The starting design was a 126-residue nanobody (VHH) that sat with its CDR2 and CDR3 loops against a helix near the C-terminal end of the target sequence, taken from a Bacillaceae transglycosylase. Every complex described here was modelled, and every binding outcome is a prediction from those models rather than a measurement.

Target sequence: MDASKLNCICDQCSKPIKVKKTKKNLYTDGDKGKVYVHYFVCPNCLAKYPFHAESDEINVLVKEQQRLRKEIPKVVMDDVLEEERTTKIHAEMNENKKKIKKLQQEYKVLFKLDNS

Starting nanobody: EVQLVESGGGLVQPGGSLRLSCAASGRTDDINVMAWFRQAPGQEREFVAGIFLLSRYTLYADSVRGRFTNSRDNSKNTLYLQMNSLRAEDTAVYYCAASSDAAALRYPRRDGFDYWGQGTLVTVSS

A model of the two together, with the target as the first chain:
Amino acid sequence: MDASKLNCICDQCSKPIKVKKTKKNLYTDGDKGKVYVHYFVCPNCLAKYPFHAESDEINVLVKEQQRLRKEIPKVVMDDVLEEERTTKIHAEMNENKKKIKKLQQEYKVLFKLDNS
Amino acid sequence: EVQLVESGGGLVQPGGSLRLSCAASGRTDDINVMAWFRQAPGQEREFVAGIFLLSRYTLYADSVRGRFTNSRDNSKNTLYLQMNSLRAEDTAVYYCAASSDAAALRYPRRDGFDYWGQGTLVTVSS
Repeated sequence: MDASKLNCICDQCSKPIKVKKTKKNLYTDGDKGKVYVHYFVCPNCLAKYPFHAESDEINVLVKEQQRLRKEIPKVVMDDVLEEERTTKIHAEMNENKKKIKKLQQEYKVLFKLDNS
Repeated sequence: EVQLVESGGGLVQPGGSLRLSCAASGRTDDINVMAWFRQAPGQEREFVAGIFLLSRYTLYADSVRGRFTNSRDNSKNTLYLQMNSLRAEDTAVYYCAASSDAAALRYPRRDGFDYWGQGTLVTVSS
């Protein structure tokens, strides 16, 4: 991620922040894997600003989405009787996309990632 | 539509424990968060605890952190609030709430939740 896209005005001290580097902390390592919270620090007052959640659960879903996407050309190449299988693959991909989106929204709220 | 039914309220002594239940039924696939609110006489309804249904992470009001625990039974669509070390100021009607929008837990307020139960009274008194 381009750190300059994080540049902002500090909520605590009202001074501009030029983000040069970011840090991450492990939030949890549980049954759904690891969640890291990425943040930067105001150089003037040392306030921490989380901006991204890195999640093993999301990474697994993204890999499954890629696998399903590669399956479609193999099924579609034969125009006989494969329409039902293609429909099932698209339904699974849609459900997977919804789950990723919901998890991203939960993390955004939980870690206050859109406070800038 | 989603229906929420609270149970488990009652009278308990200070320092005691009580477990509230909220059973959700109907189109529960559409909800993303559930929460407990409470309202004491003459007070506005206030947030107590919330849970994200997919990730299962929980949030607590500062006044109850460490004493109350939210949990969920996936098989029964039921949200629980375990209340320990109860104090007189915990006396209130407790409401279960649900929303289809995870943002409802950002700054939890009554108007951010779409579905409400009828409430269950908890009285903490000597």

Residues are numbered sequentially along each chain, not by an antibody scheme. In CDR2, the binder's F52 lay against target E106, V109 and L110, while its L54 and S55 hydrogen-bonded to target E106 and its Y57 reached from the helix across to target Y27. In CDR3, the binder's A102 rested on target E106, and its R106 formed a salt bridge with D114 in the target loop beyond the helix. This design was the current lead at the outset. Each variant was made by mutating the current lead and was then compared with it.

The first variant changed S to Y at position 55 and L to V at position 59. The serine had hydrogen-bonded to target E106, and the leucine had grazed target L110. The result was a far poorer predicted binder, with no reliable placement on the target. Tyrosine keeps a hydroxyl but holds it much farther from the backbone, so it probably could not stand in for serine.

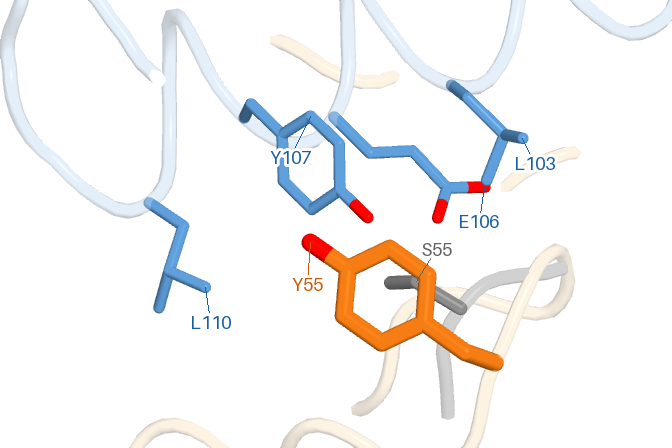
S to Y at position 55, overlaid on the lead's pose, with the old side chain gray, the new one orange, and target L103, E106, Y107 and L110 blue. Here and below, any dashes link polar atoms that lie close in one sampled model; the description keeps to bonds found in a majority of the models.

Next came F to P at position 52 and L to N at position 105. The phenylalanine had covered target E106, V109 and L110, while the leucine only brushed V109. This variant was expected to be a much weaker binder, and its pose was uncertain. Proline removes the aromatic surface and restricts the backbone, either of which could have unsettled CDR2.

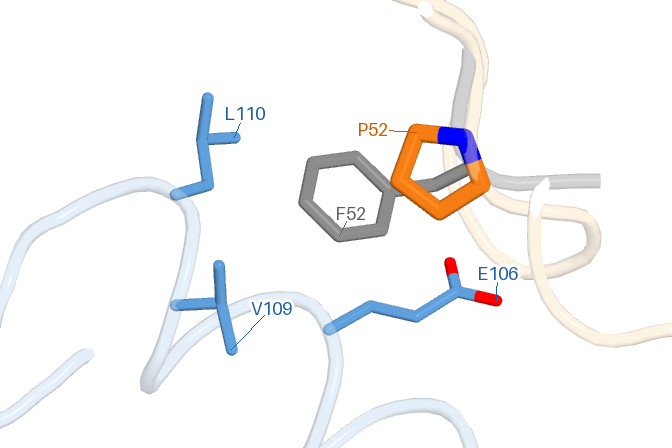
F to P at position 52, superimposed on the lead's pose beside target E106, V109 and L110.

S to W at position 55 and A to Y at position 102 enlarged two small residues that both met target E106, the serine through hydrogen bonding and the alanine through packing. The pair made a far poorer predicted binder that could not be placed with confidence. Tryptophan may have been too large for the serine's site, although the two mutations were not tested apart.

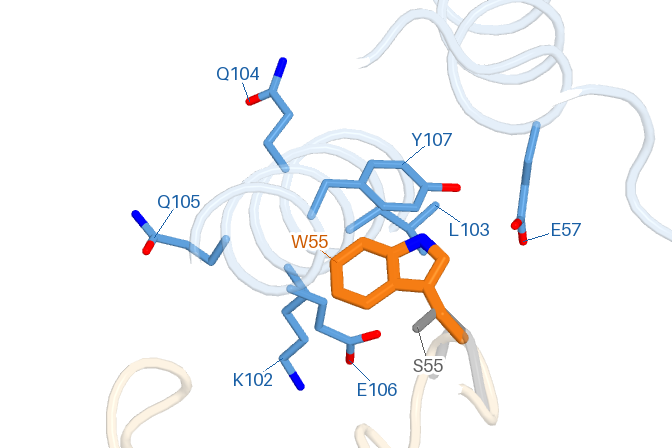
S to W at position 55, laid onto the lead's pose near target E57 and the stretch from K102 to Y107.

Another variant combined L to Y at position 53 with Y to V at position 57. The leucine had skimmed target E106, and the old tyrosine had lain against target Y27, T28, Y107 and L110. It was a poorer predicted binder. The binder's new Y53 still only skimmed the target, and its V57 held on to L110 alone, suggesting that valine was too short to span this patch.

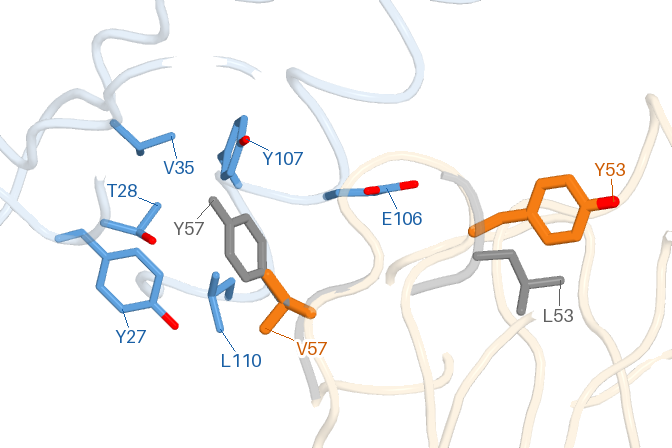
Y to V at position 57 and L to Y at position 53, with target Y27, T28, V35, E106, Y107 and L110.

L to H at position 53 was paired with S to V at position 55, altering both a glancing contact and the hydrogen bonding at target E106. A much weaker binder was expected, and no dependable pose emerged. Valine is branched and has no hydroxyl, which plausibly made it a poor partner for the target's carboxylate.

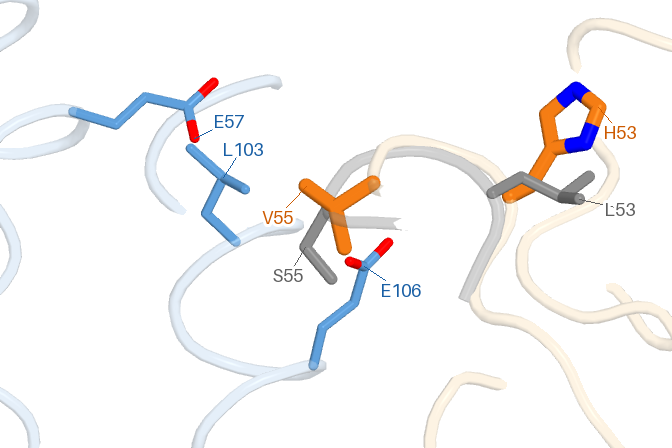
S to V at position 55 and L to H at position 53, overlaid on the lead's pose with target E57, L103 and E106.

F to N at position 52 and L to V at position 105 replaced the ring lying over target E106, V109 and L110 and the leucine at the edge of V109. This was a far poorer predicted binder, without a well-defined position on the target. A small polar amide would probably cover the target's valine and leucine much less well than a phenyl ring.

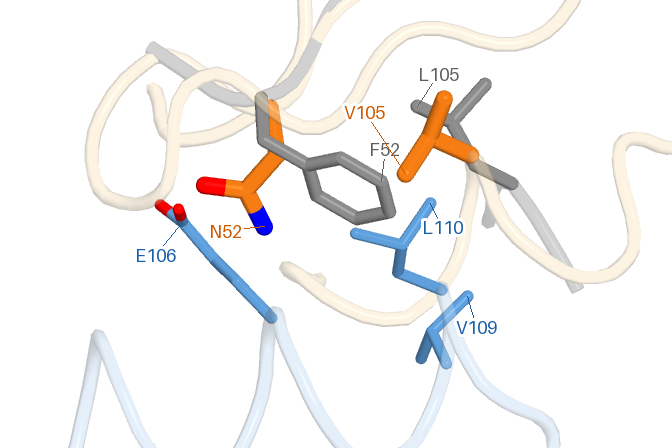
F to N at position 52 and L to V at position 105, set on the lead's pose against target E106, V109 and L110.

The following variant carried F to Y at position 52 and L to H at position 54. The phenylalanine had sat on target E106, V109 and L110, and the leucine on target K99, K102 and L103, with a backbone hydrogen bond to E106. It was expected to be a far weaker binder, and the model gave no trustworthy arrangement. Burying an added hydroxyl may have been costly, or histidine may have fitted badly between the target lysines.

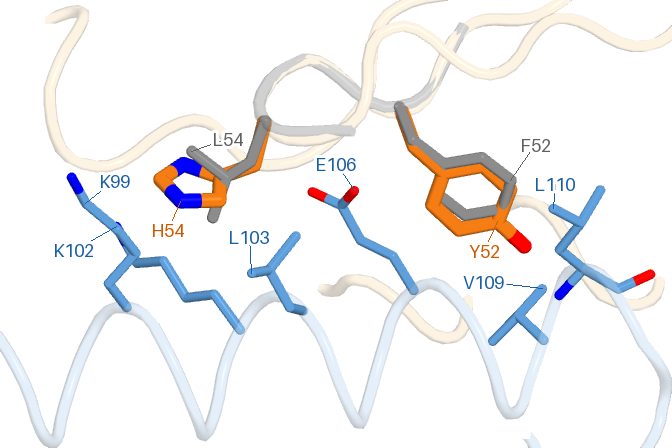
L to H at position 54 and F to Y at position 52, overlaid on the lead's pose along target K99, K102, L103, E106, V109 and L110.

L to D at position 53 and L to F at position 59 changed two leucines in marginal contact with target E106 and L110, respectively. The variant was a poorer predicted binder. Its pose shifted, with binder D53 hydrogen-bonding to target Y27 and binder F59 resting against target L110 and K112. These added contacts do not explain the decline, though the shift may have worsened the fit elsewhere.

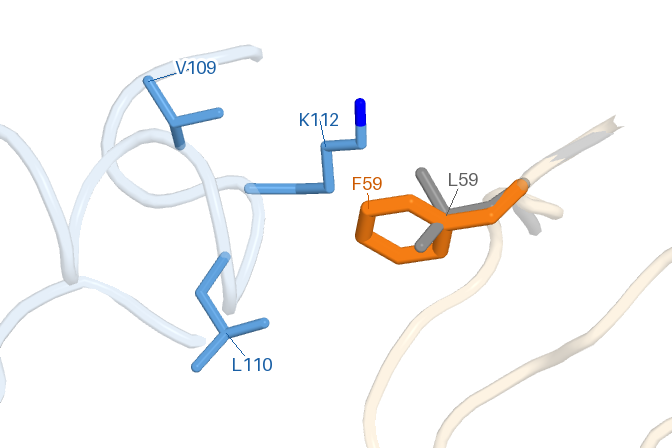
L to F at position 59 near target V109, L110 and K112, with the old binder laid onto the new pose.

In CDR3, A to F at position 103 came with R to V at position 106. The alanine had just reached target V109, whereas the arginine had leaned on V109, hydrogen-bonded to the backbone of target K108 and paired with target D114. The expectation was a much weaker binder, with an unresolved pose. Valine has neither the reach nor the charge for those polar interactions, and the new ring may have added crowding.

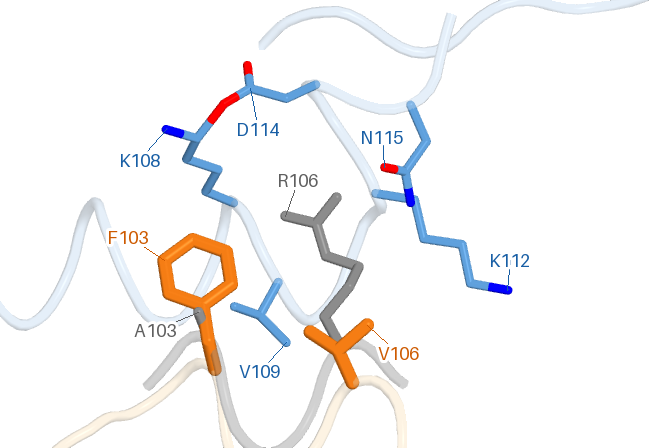
R to V at position 106 and A to F at position 103, with target K108, V109, K112, D114 and N115.

L to F at position 59 and L to G at position 105 replaced residues that had lightly touched target L110 and V109, respectively. This gave a poorer predicted binder whose placement was uncertain. Such slight contacts explain little, but glycine might have made CDR3 more flexible.

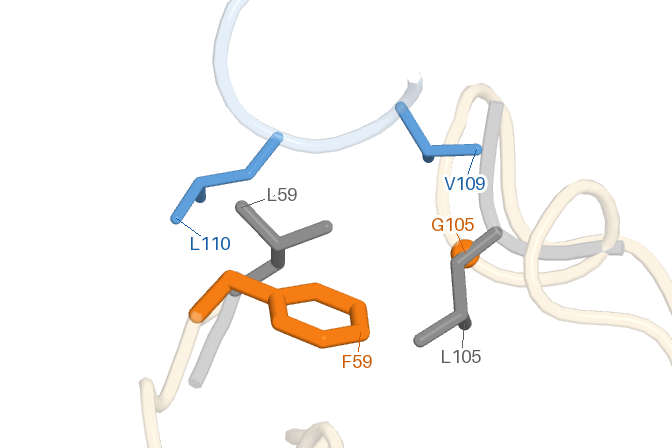
L to G at position 105 and L to F at position 59, beside target V109 and L110.

S to V at position 55 was then combined with Y to S at position 107. Binder S55 had hydrogen-bonded to target E106, while binder Y107 had no consistent contact with the target. The variant was a far poorer predicted binder and lacked a convincing pose. Losing the hydroxyl at position 55 was again a likely cause, although the tyrosine could also have supported the shape of its own loop.

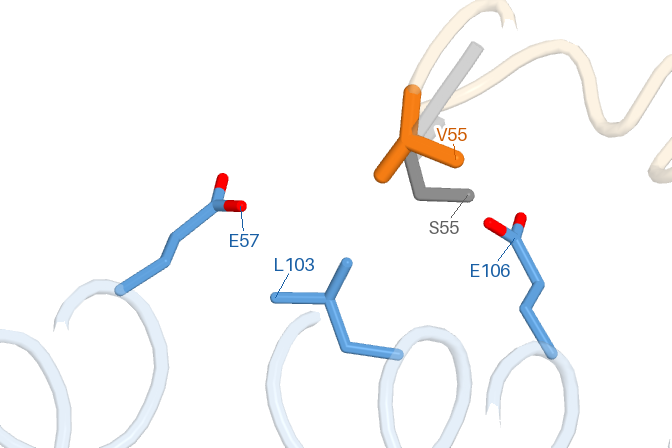
S to V at position 55, superimposed on the lead's pose near target E57, L103 and E106.

A to G at position 102 and R to K at position 106 trimmed the alanine on target E106 and exchanged the arginine that engaged target K108, V109 and D114. This variant was expected to be a weaker binder. The glycine and lysine only grazed target V109, and the lysine scarcely reached D114, though binder N32 gained a hydrogen bond to target K102. Positive charge alone apparently did not reproduce arginine's reach and hydrogen bonding.

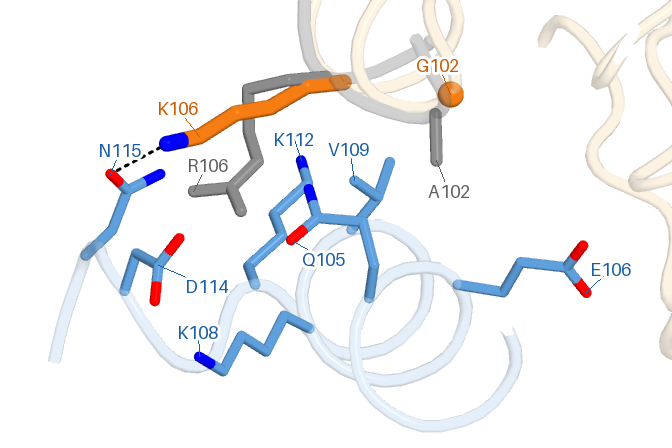
R to K at position 106 and A to G at position 102, with target residues including E106, K108, V109 and D114.

F to R at position 52 and A to S at position 102 put polar groups where the ring had covered target E106, V109 and L110 and the alanine had met E106. The outcome was a much poorer predicted binder with no settled pose. Arginine could in principle pair with the glutamate, but it probably suited the neighbouring hydrophobic surface badly.

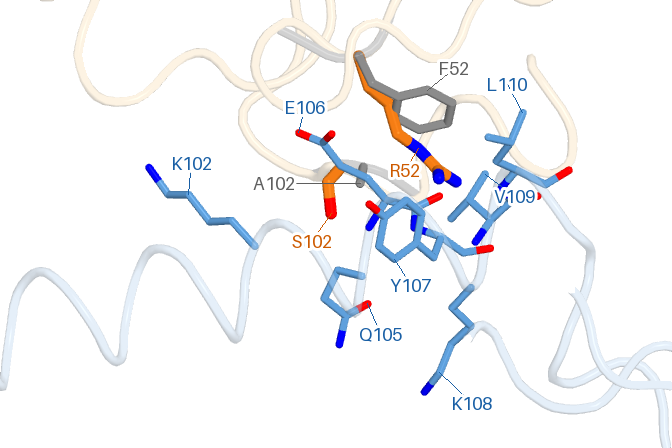
F to R at position 52 and A to S at position 102, overlaid on the lead's pose with target K102 and Q105 through L110.

S to Y at position 55 and Y to A at position 57 changed the serine bonded to target E106 and the ring spanning target Y27, T28, Y107 and L110. Together they were expected to give a far weaker binder, and the complex could not be modelled confidently. The pair may have crowded one site while leaving the other underfilled.

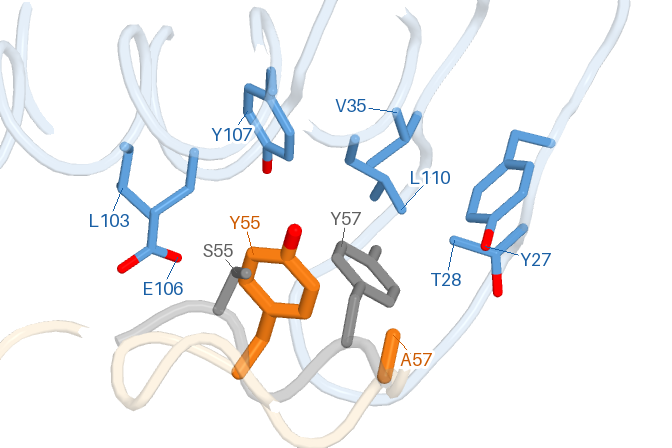
S to Y at position 55 and Y to A at position 57, laid onto the lead's pose among target residues including Y27, E106, Y107 and L110.

L to E at position 54 was tried with A to V at position 102. The leucine had lain among target K99, K102 and L103, with a backbone hydrogen bond to E106, which the alanine also touched. This variant was a better predicted binder and became the current lead, carrying both mutations forward. Binder E54 kept the leucine's contacts, and binder V102 reached target V109 as well as E106. Glutamate may have complemented the target lysines while valine added hydrophobic packing, but their shares could not be separated. The gain came despite like charges lying close together, with binder E54 near target E57 and binder R56 near target K32.

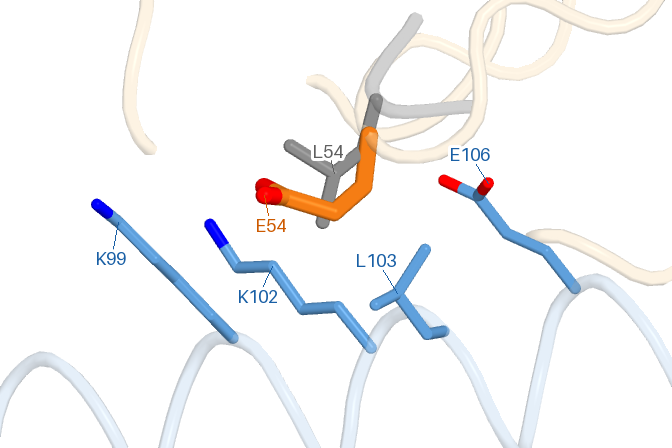
L to E at position 54, with target K99, K102, L103 and E106.

On that lead, R to L at position 56 was combined with Y to I at position 57. The arginine had been close to the positive target K32, and the tyrosine had contacted target Y27, T28, V35, Y107 and L110. The variant was expected to be a stronger binder, so both mutations passed into the current lead. Binder L56 now packed against target K32, while binder I57 retained only target Y107 and L110. Trading charge repulsion for contact with the lysine's hydrocarbon chain may have outweighed the smaller footprint at position 57. Isoleucine also kept the contact with target Y107 that valine had lost.

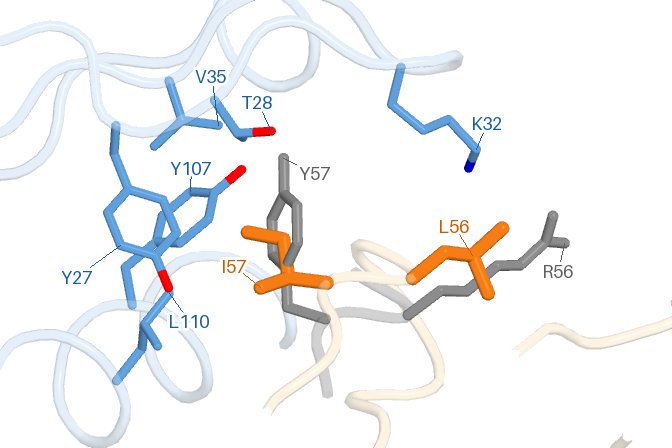
Y to I at position 57 and R to L at position 56, with target Y27, T28, K32, V35, Y107 and L110.

V to F at position 102 and A to E at position 103 followed. The valine had rested on target E106 and V109, and the alanine had brushed V109. A better predicted binder resulted, and it took over as the current lead with both mutations. Binder F102 lay along target K102, Q105 and E106, and binder E103 packed against target V109, though near the like-charged D114. Broader coverage of the helix plausibly outweighed that repulsion, but neither mutation can be credited alone.

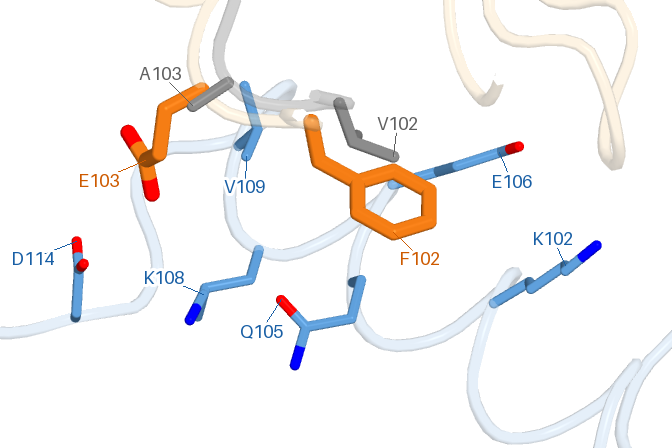
V to F at position 102 and A to E at position 103, with target K102, Q105, E106, K108, V109 and D114.

S to K at position 55 and F to L at position 102 replaced the serine hydrogen-bonded to target E106 and the ring on target K102, Q105 and E106. This variant was expected to be a weaker binder, and the current lead stayed in place. The nanobody adopted a different pose, in which its K55 formed a salt bridge with target E106, and both new side chains touched target L110. The longer lysine may not have fitted the earlier arrangement, and the salt bridge apparently did not repay what was lost.

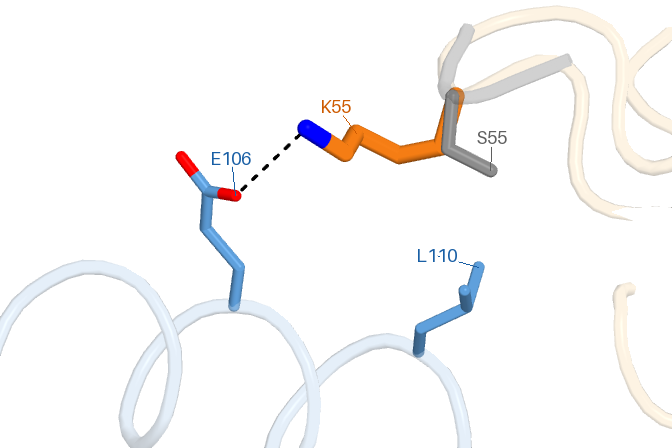
S to K at position 55 beside target E106 and L110, with the old binder laid onto the new pose.

The best design overall carried L to E at position 54, R to L at position 56, Y to I at position 57, A to F at position 102 (by way of V) and A to E at position 103. It was a far better predicted binder than the starting design, and its interface was modelled with confidence.

Final nanobody: EVQLVESGGGLVQPGGSLRLSCAASGRTDDINVMAWFRQAPGQEREFVAGIFLESLITLYADSVRGRFTNSRDNSKNTLYLQMNSLRAEDTAVYYCAASSDFEALRYPRRDGFDYWGQGTLVTVSS

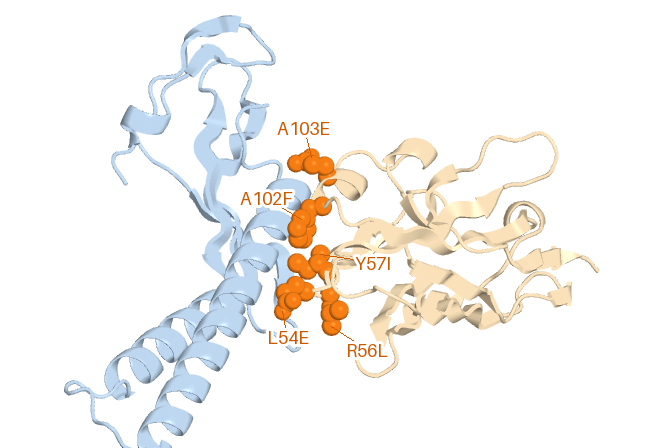
The whole final complex, with the target pale blue, the binder pale orange and the side chains that differ from the start as orange spheres.

The predictions favored a binder that hydrogen-bonded to target E106 and covered the hydrophobic V109 and L110 beside it. In the best design, binder positions 53 to 55 made backbone hydrogen bonds to that glutamate, with the small hydroxyl side chain of S55 adding to them. The binder also kept a phenyl ring at position 52 and an arginine at position 106 reaching target D114. Around this core, the predictions favored glutamate at binder position 54 among the target lysines, leucine at 56 against target K32, isoleucine at 57 on target Y107 and L110, and phenylalanine at 102 with glutamate at 103 along the helix.

They disfavored every variant that replaced the binder's F52, S55 or R106, as well as those that shortened position 57 to valine or alanine. Variants altering the binder's L53, L59 or L105 also fared worse. Because all mutations came in pairs, these preferences are best supported as combinations, and the role of any single side chain remains an inference.